# Design review: an antibody Fv against a multi-ubiquitin domain-containing protein

The target is a multi-ubiquitin domain-containing protein from the Terrabacteria group, possibly a single domain of it: METEKKKSTTLMINGRAREWNDKEISFEELVGLAYPNPPQGSNIEYTITFRRGNGNKPEGSLKAGQSVKVKEGMIFDVTPTDLS

The starting binder is an antibody Fv: VH: QVQLQQSDAELVKPGASVKISCKASGYPYTSNVIHWAKQKPEQGLEWIGYIFFFFGTTKYNEKFKGKATLTADKSSSTAYMQLNSLTSEDSAVYFCKRRSFSHWGQGTTLTVSS VL: DIQMTQSPASLSVSVGETVTITCRASENIDDSLAWYQQKQGKSPQLLVYAADDLNDGVPSRFSGSGSGTQYSLKINSLQSEDFGSYYCQHYFNSPHTFGGGTRLEIK

This is the structural model for those sequences.
Amino acid sequence: METEKKKSTTLMINGRAREWNDKEISFEELVGLAYPNPPQGSNIEYTITFRRGNGNKPEGSLKAGQSVKVKEGMIFDVTPTDLS
Amino acid sequence: QVQLQQSDAELVKPGASVKISCKASGYPYTSNVIHWAKQKPEQGLEWIGYIFFFFGTTKYNEKFKGKATLTADKSSSTAYMQLNSLTSEDSAVYFCKRRSFSHWGQGTTLTVSS
Amino acid sequence: DIQMTQSPASLSVSVGETVTITCRASENIDDSLAWYQQKQGKSPQLLVYAADDLNDGVPSRFSGSGSGTQYSLKINSLQSEDFGSYYCQHYFNSPHTFGGGTRLEIK
Repeated sequence: METEKKKSTTLMINGRAREWNDKEISFEELVGLAYPNPPQGSNIEYTITFRRGNGNKPEGSLKAGQSVKVKEGMIFDVTPTDLS
Repeated sequence: QVQLQQSDAELVKPGASVKISCKASGYPYTSNVIHWAKQKPEQGLEWIGYIFFFFGTTKYNEKFKGKATLTADKSSSTAYMQLNSLTSEDSAVYFCKRRSFSHWGQGTTLTVSS
Repeated sequence: DIQMTQSPASLSVSVGETVTITCRASENIDDSLAWYQQKQGKSPQLLVYAADDLNDGVPSRFSGSGSGTQYSLKINSLQSEDFGSYYCQHYFNSPHTFGGGTRLEIK
């Protein structure tokens, strides 16, 4: 097996396994992966939490514009809230 | 192959507006987040803001609110930055970039001159 | 807003020397830090992200380190192609501010 290929990390996003090819993932990328067909409108707010992260930050949350270093088996919960 | 192609250099008069484009090829639209930065020759880089194509959502550096307006056209995979009420302080090179994959556009030089 | 204090502002060195550039954040940025190299008249290019992860294709003489509020970029055995400007940037929260830059010049 060649170790020089582009790295791939398995993330759990809302209970589904996803392959990710960068060492970081952003709030915006997680929203797009979790909800590829979003409801139309400006009244949806997303909350993102994670666990089983890297040793210095094994769990936490992401706000819009933030990113986090990924780890194999890292778990994300991406939750929409309709504010209408 | 991922590329960011920006529009050509602009020479404009004070008080005018300009719209700079950044075409993002090779990206799935669900992951397109385009950031913009300003660089003056003797000064550093300033972050202007970003636009997330998927929802059309934007974030701005407070310093640039009212000066810059970010929009996107999903069908052409193109981000736009409009700069209003131009002054000589707006003369700079403006870059677009993809935050997660750190691809930068080639830059667009704006010269505001009487 | 998180301020990034980058030092030194300029440095004149010879090929083969070891260089360290530092960035201090005004508050914890949780390793959300990138280093860029910019050649005259060109766009910036990513060297390091996540404080210490070397971007693909970047020579191993470059390394990033640090945590919390203190971060460094180290260039071992400087080569002629390493001269140019260097910038740090945090991406922890908005605004994603840059350091003031370091101009690395040949002595």

Numbering is sequential along each chain. Binder residues are marked heavy or light, and unmarked residues are the target's. At the site, the heavy chain meets a helix bearing E28, V31 and G32, along with loop residues P36, P38 and G65. The light chain faces E24, Q66 and the lysines K23, K57 and K69.

All structures and rankings here are computed predictions, and none has been tested by experiment. Each round is compared with the parent sequence, the best design up to that point.

## 1. Heavy Y50S

Heavy Y50, in CDR-H2, lies against E28 and G65, hydrogen bonding to E28 and the G65 backbone. With serine here, the design ranks lower and the change is dropped. No reliable binding pose emerges, probably because serine is too short to span these residues.

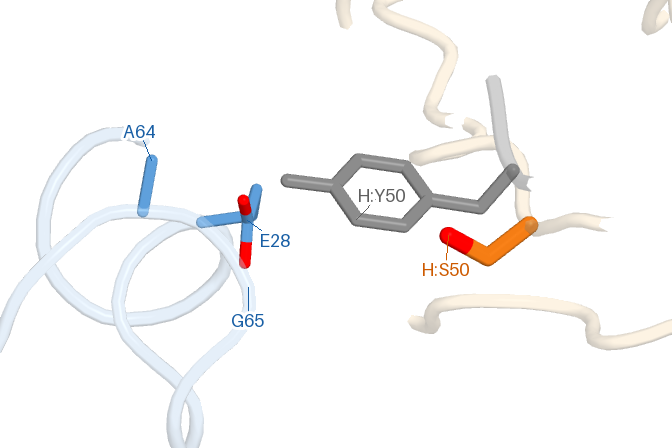
Heavy Y50S near E28, A64 and G65, with the old side chain gray, the new one orange and target residues blue. Only one of the repeated predictions is pictured each time, with dashes for its possible hydrogen bonds; only those that persist from model to model count as bonds in the text.

## 2. Light S94P

Light S94, in CDR-L3, has no consistent contact with the target. Proline ranks higher and joins the parent sequence. Its ring rests on G65, and a hydrogen bond to Q66 now comes from light N93 instead of the light F92 backbone. Glycine leaves room for close approach, and proline may also steady the binder's loop.

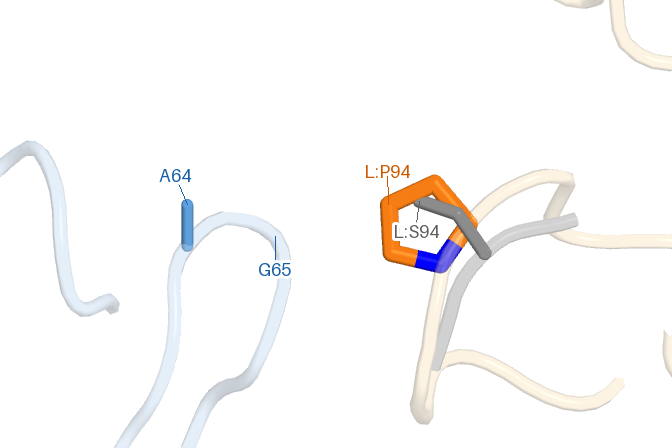
Light S94P beside A64 and G65.

## 3. Light S32I

Light S32, in CDR-L1, only grazes S67. The isoleucine variant ranks lower and is set aside. It adds no real contact, and light D30 stops packing against K57. A branched hydrophobic group may suit these polar surroundings poorly, though the contacts give no clear cause.

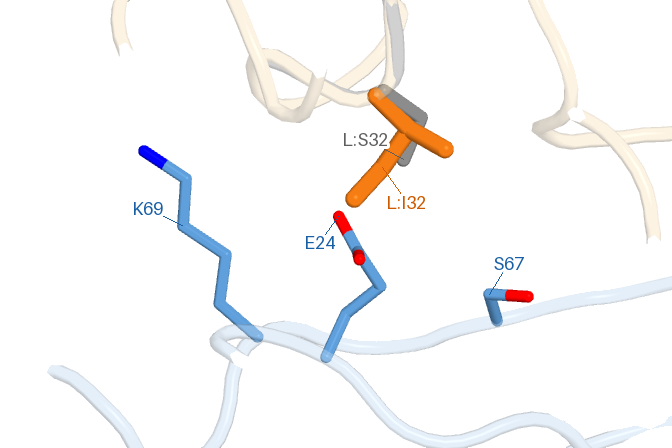
Light S32I near E24, S67 and K69, with the old binder overlaid on the new pose.

## 4. Light D30G

Light D30, also in CDR-L1, lies against K57 and forms a salt bridge with it. Glycine leaves the ranking about level, so aspartate stays. The position loses its hold on the target, suggesting that this charge pair contributes little.

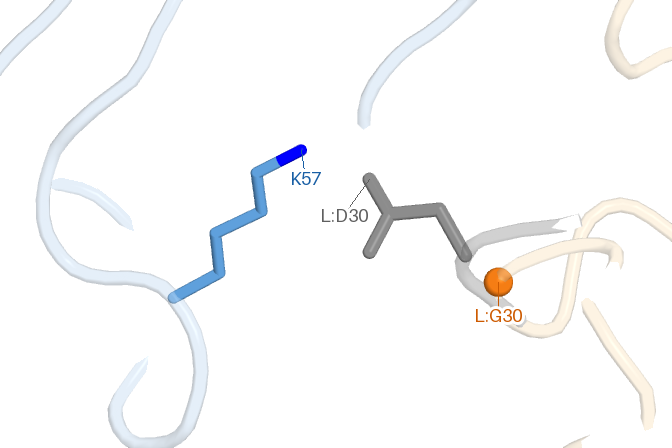
Light D30G beside K57.

## 5. Heavy V33R, heavy F55W and light H96L

Heavy V33, in CDR-H1, brushes S26, E28 and E29, while heavy F55, in CDR-H2, rests on V31 and P38. Light H96, in CDR-L3, sits against G65 and hydrogen bonds to its backbone.

Together the changes rank far lower, and all are discarded. The complex has no dependable pose. Arginine or tryptophan may crowd the interface, and leucine cannot make histidine's hydrogen bond, but their effects cannot be separated.

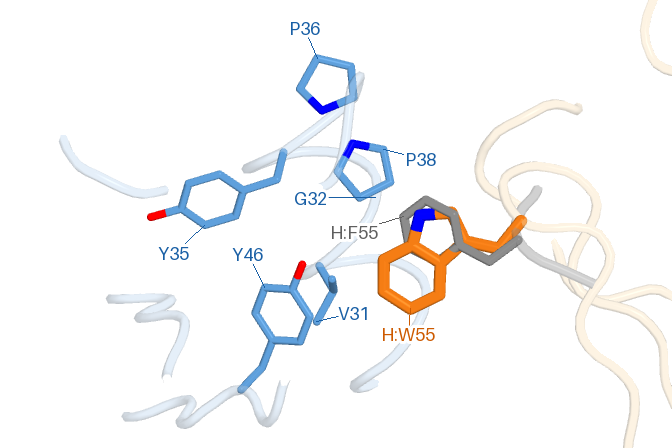
Heavy F55W near V31, G32, Y35, P36, P38 and Y46.

## 6. Light D56Y

Light D56, in CDR-L2, makes only glancing contact with K23. The ranking hardly moves with tyrosine, which is not kept. The ring reaches T3 and E4 near the target's N-terminus, a stretch that may be too mobile to reward packing.

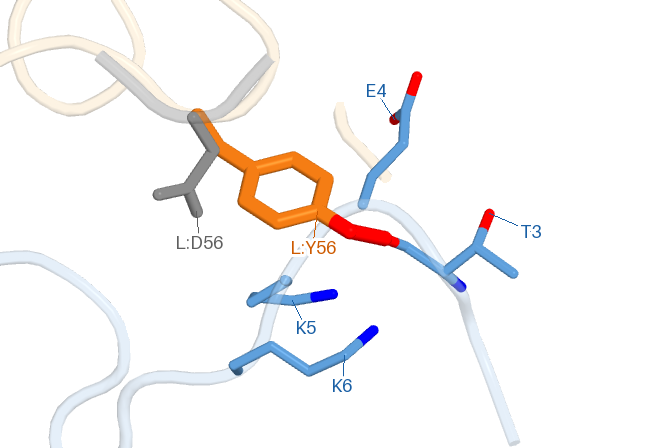
Light D56Y near T3, E4, K5 and K6, with the old binder overlaid on the new pose.

## 7. Heavy F53P

Heavy F53, in CDR-H2, has no stable partner on the target. This change ranks higher and is carried forward. Proline also stays clear of the target, but heavy V33 and heavy F52 now pack against E29, which hydrogen bonds to the heavy V33 backbone. Light Y91 loses contact with E24. The benefit seems indirect, perhaps from a loop shape that seats the neighbors better.

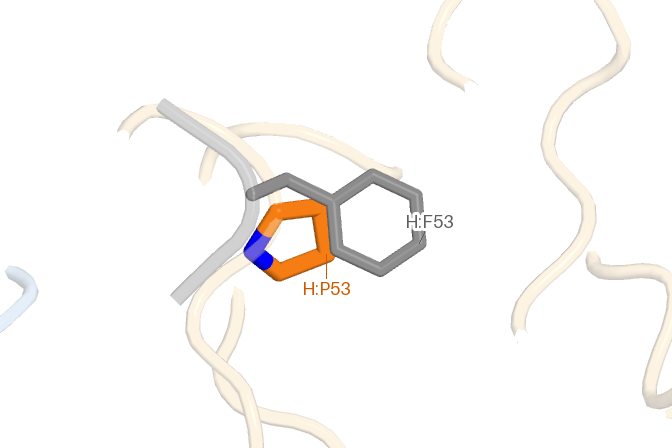
Heavy F53P, with no target residue close enough to draw.

## 8. Heavy F55L

Heavy F55 now covers V31, G32, P36 and P38. Leucine ranks about the same, and the parent sequence stands. The smaller side chain retains V31 and P38. Elsewhere, heavy R99 loses salt bridges to D22 and E24, while heavy N32 and light Y91 gain hydrogen bonds to E29 and E24, respectively. An aromatic ring appears unnecessary here.

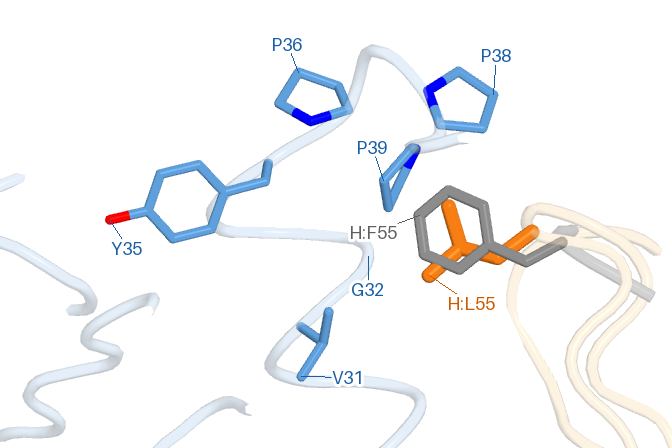
Heavy F55L near V31, G32, Y35, P36, P38 and P39.

## 9. Heavy N32H

Heavy N32, in CDR-H1, skims W20 and E29. Histidine lifts the design higher in the ranking and is adopted. It packs against W20 and hydrogen bonds to N21, and a polar ring plausibly suits this mixed surface. Light Y49 and light D53 also gain packing on K69, though heavy F55 slips off P36 and heavy S100 loses a backbone hydrogen bond to E24.

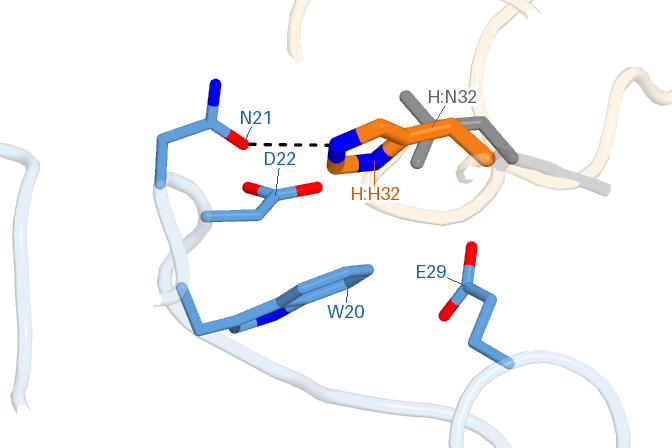
Heavy N32H among W20, N21, D22 and E29.

## 10. Heavy Y50N

Heavy Y50 still links E28 and G65 through packing and hydrogen bonds. Asparagine ranks lower, so tyrosine remains. The new residue makes no lasting target contact, and added packing of light Y91 on S67 does not compensate. As with serine, polarity without tyrosine's reach and ring seems insufficient.

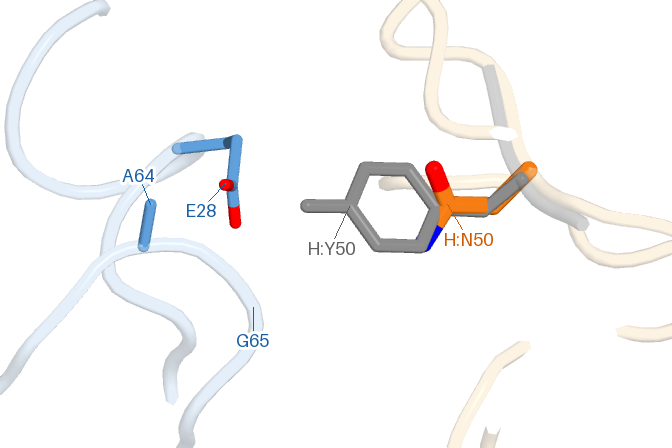
Heavy Y50N near E28, A64 and G65.

## 11. Heavy R99V

Heavy R99, in CDR-H3, forms a salt bridge with E24. Swapping it for valine makes little difference to the ranking, and the change is left out. Valine does not engage the target, while light Y91 picks up S67. The salt bridge looks dispensable, perhaps because pairing the charges barely repays their loss of water.

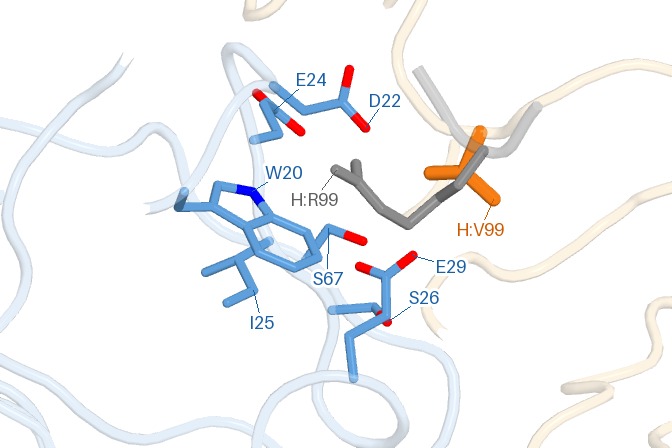
Heavy R99V near W20, D22, E24, S26, E29 and S67.

## 12. Heavy S31R, heavy V33T and light S32D

Heavy S31, in CDR-H1, lightly touches W20 and E29. Heavy V33 holds E29 through packing and a backbone hydrogen bond, and light S32 grazes S67.

The combination ranks level with the parent sequence and is not retained. Heavy R31 hydrogen bonds to the G32 backbone, and heavy T33 packs against E28. Light D32 pairs with K57 but sits near the like charge of E24. Heavy H32 trades its N21 hydrogen bond for one to E29, and heavy R99 loses its E24 salt bridge. Gains and losses may cancel.

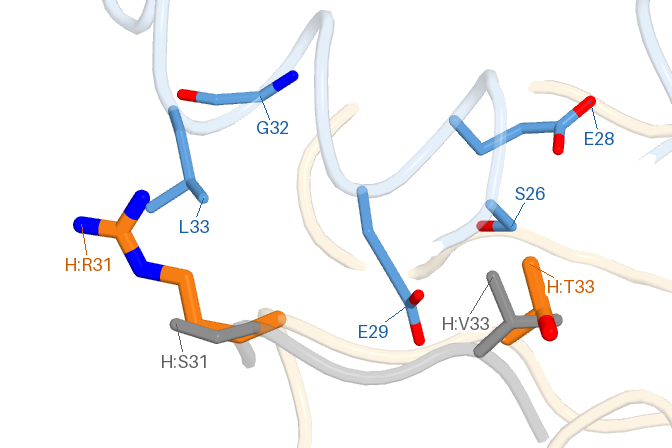
Heavy V33T and heavy S31R near S26, E28, E29, G32 and L33.

## 13. Heavy F55I

Heavy F55 lies across V31, G32 and P38. With isoleucine the ranking is essentially unchanged, and phenylalanine stays. Isoleucine keeps only P38, while heavy F54 takes over G32. As with leucine, a smaller hydrophobic side chain seems adequate.

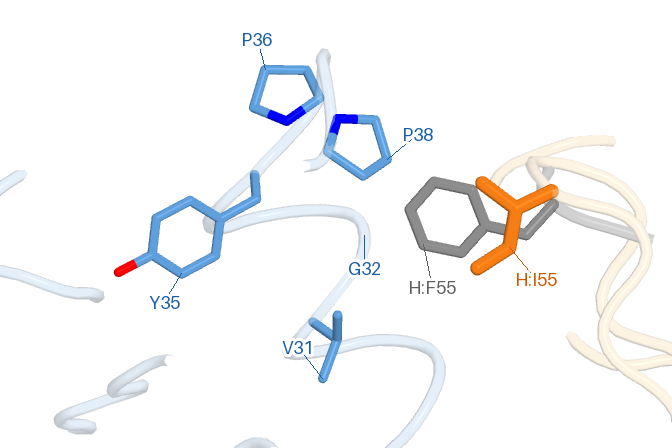
Heavy F55I near V31, G32, Y35, P36 and P38.

## 14. Heavy F52Y

Heavy F52, in CDR-H2, sits along the target helix at E28, E29 and G32. Tyrosine ranks no higher or lower to speak of and is passed over. It covers the same residues without a new hydrogen bond, so the shared ring probably does the work. Heavy F55 regains P36, while heavy R99 loses its E24 salt bridge.

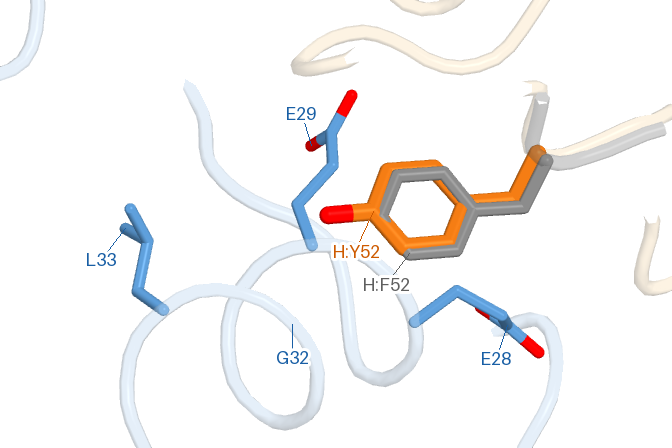
Heavy F52Y against E28, E29, G32 and L33.

## 15. Heavy F54N, heavy F55L and heavy R99S

In CDR-H2, heavy F54 rests on P36, and heavy F55 on V31, G32 and P38. Heavy R99 pairs with E24.

This set ranks higher, and all three changes enter the parent sequence. Heavy N54 only brushes G32 and P36, heavy L55 keeps P38, and heavy S99 hydrogen bonds to E29. Light Y91 gains S67, while heavy H32 loses its bond to N21. Less bulk may let the loops settle better. Heavy F55L alone is neutral on an earlier parent sequence, and no single change can be credited here.

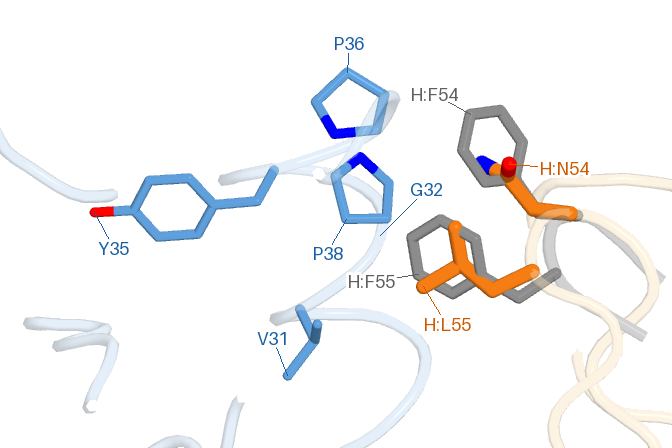
Heavy F55L and heavy F54N near V31, G32, Y35, P36 and P38.

## 16. Heavy F52Y

In the updated parent sequence, heavy F52 still contacts E28, E29 and G32. Tyrosine again ranks about the same and is not kept. The packing is unchanged, and the hydroxyl appears to add nothing.

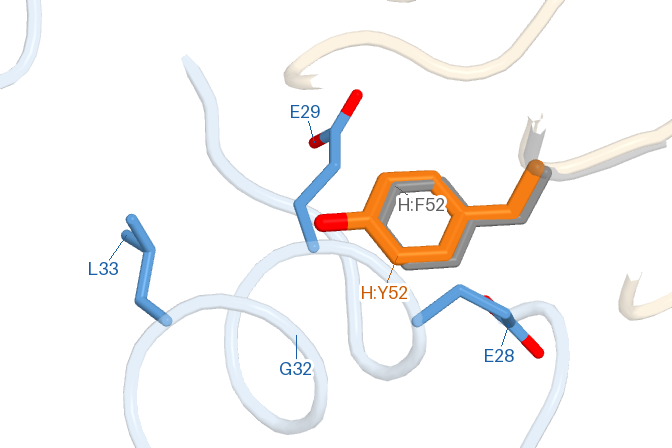
Heavy F52Y beside E28, E29, G32 and L33.

## The final design

The best design comes from round 15: VH: QVQLQQSDAELVKPGASVKISCKASGYPYTSHVIHWAKQKPEQGLEWIGYIFPNLGTTKYNEKFKGKATLTADKSSSTAYMQLNSLTSEDSAVYFCKRSSFSHWGQGTTLTVSS VL: DIQMTQSPASLSVSVGETVTITCRASENIDDSLAWYQQKQGKSPQLLVYAADDLNDGVPSRFSGSGSGTQYSLKINSLQSEDFGSYYCQHYFNPPHTFGGGTRLEIK

It carries light S94P and heavy N32H, F53P, F54N, F55L and R99S. It ranks far higher than the start, and its interface is predicted with confidence.

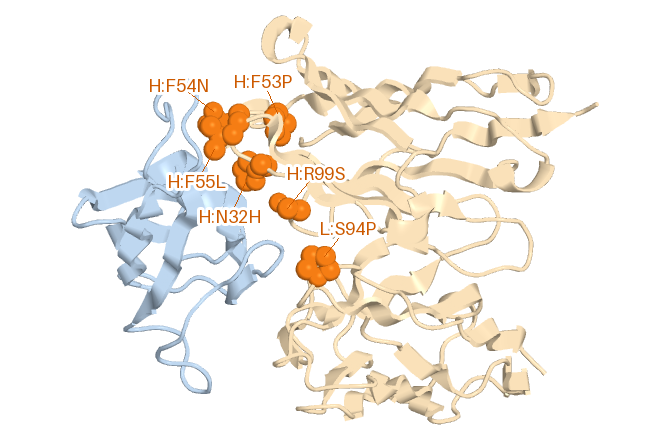
The final complex, with the target pale blue, the binder pale orange and side chains that differ from the start as orange spheres.

## What the target wants

The predictions favor rings at the main contacts: tyrosine at heavy 50 to span E28 and G65, phenylalanine or tyrosine at heavy 52 along the helix, histidine at heavy 32 against W20, and proline at light 94 against G65. Proline at heavy 53 seems to help through loop shape. A medium hydrophobic side chain suffices at heavy 55 against P38, and small polar residues at heavy 54 and 99 are favored in combination with leucine there.

The modelled interface also uses salt bridges from heavy R98 to D22 and light D53 to K69. Light Y91, light N93 and light H96 hydrogen bond to E24, Q66 and the G65 backbone, respectively. None of these binder residues is tested by a change on its own.

The predictions argue against short polar residues at heavy 50, isoleucine at light 32, and the combination of heavy V33R, heavy F55W and light H96L. They give little weight to the salt bridges from light 30 and heavy 99, or to packing on the target's N-terminus.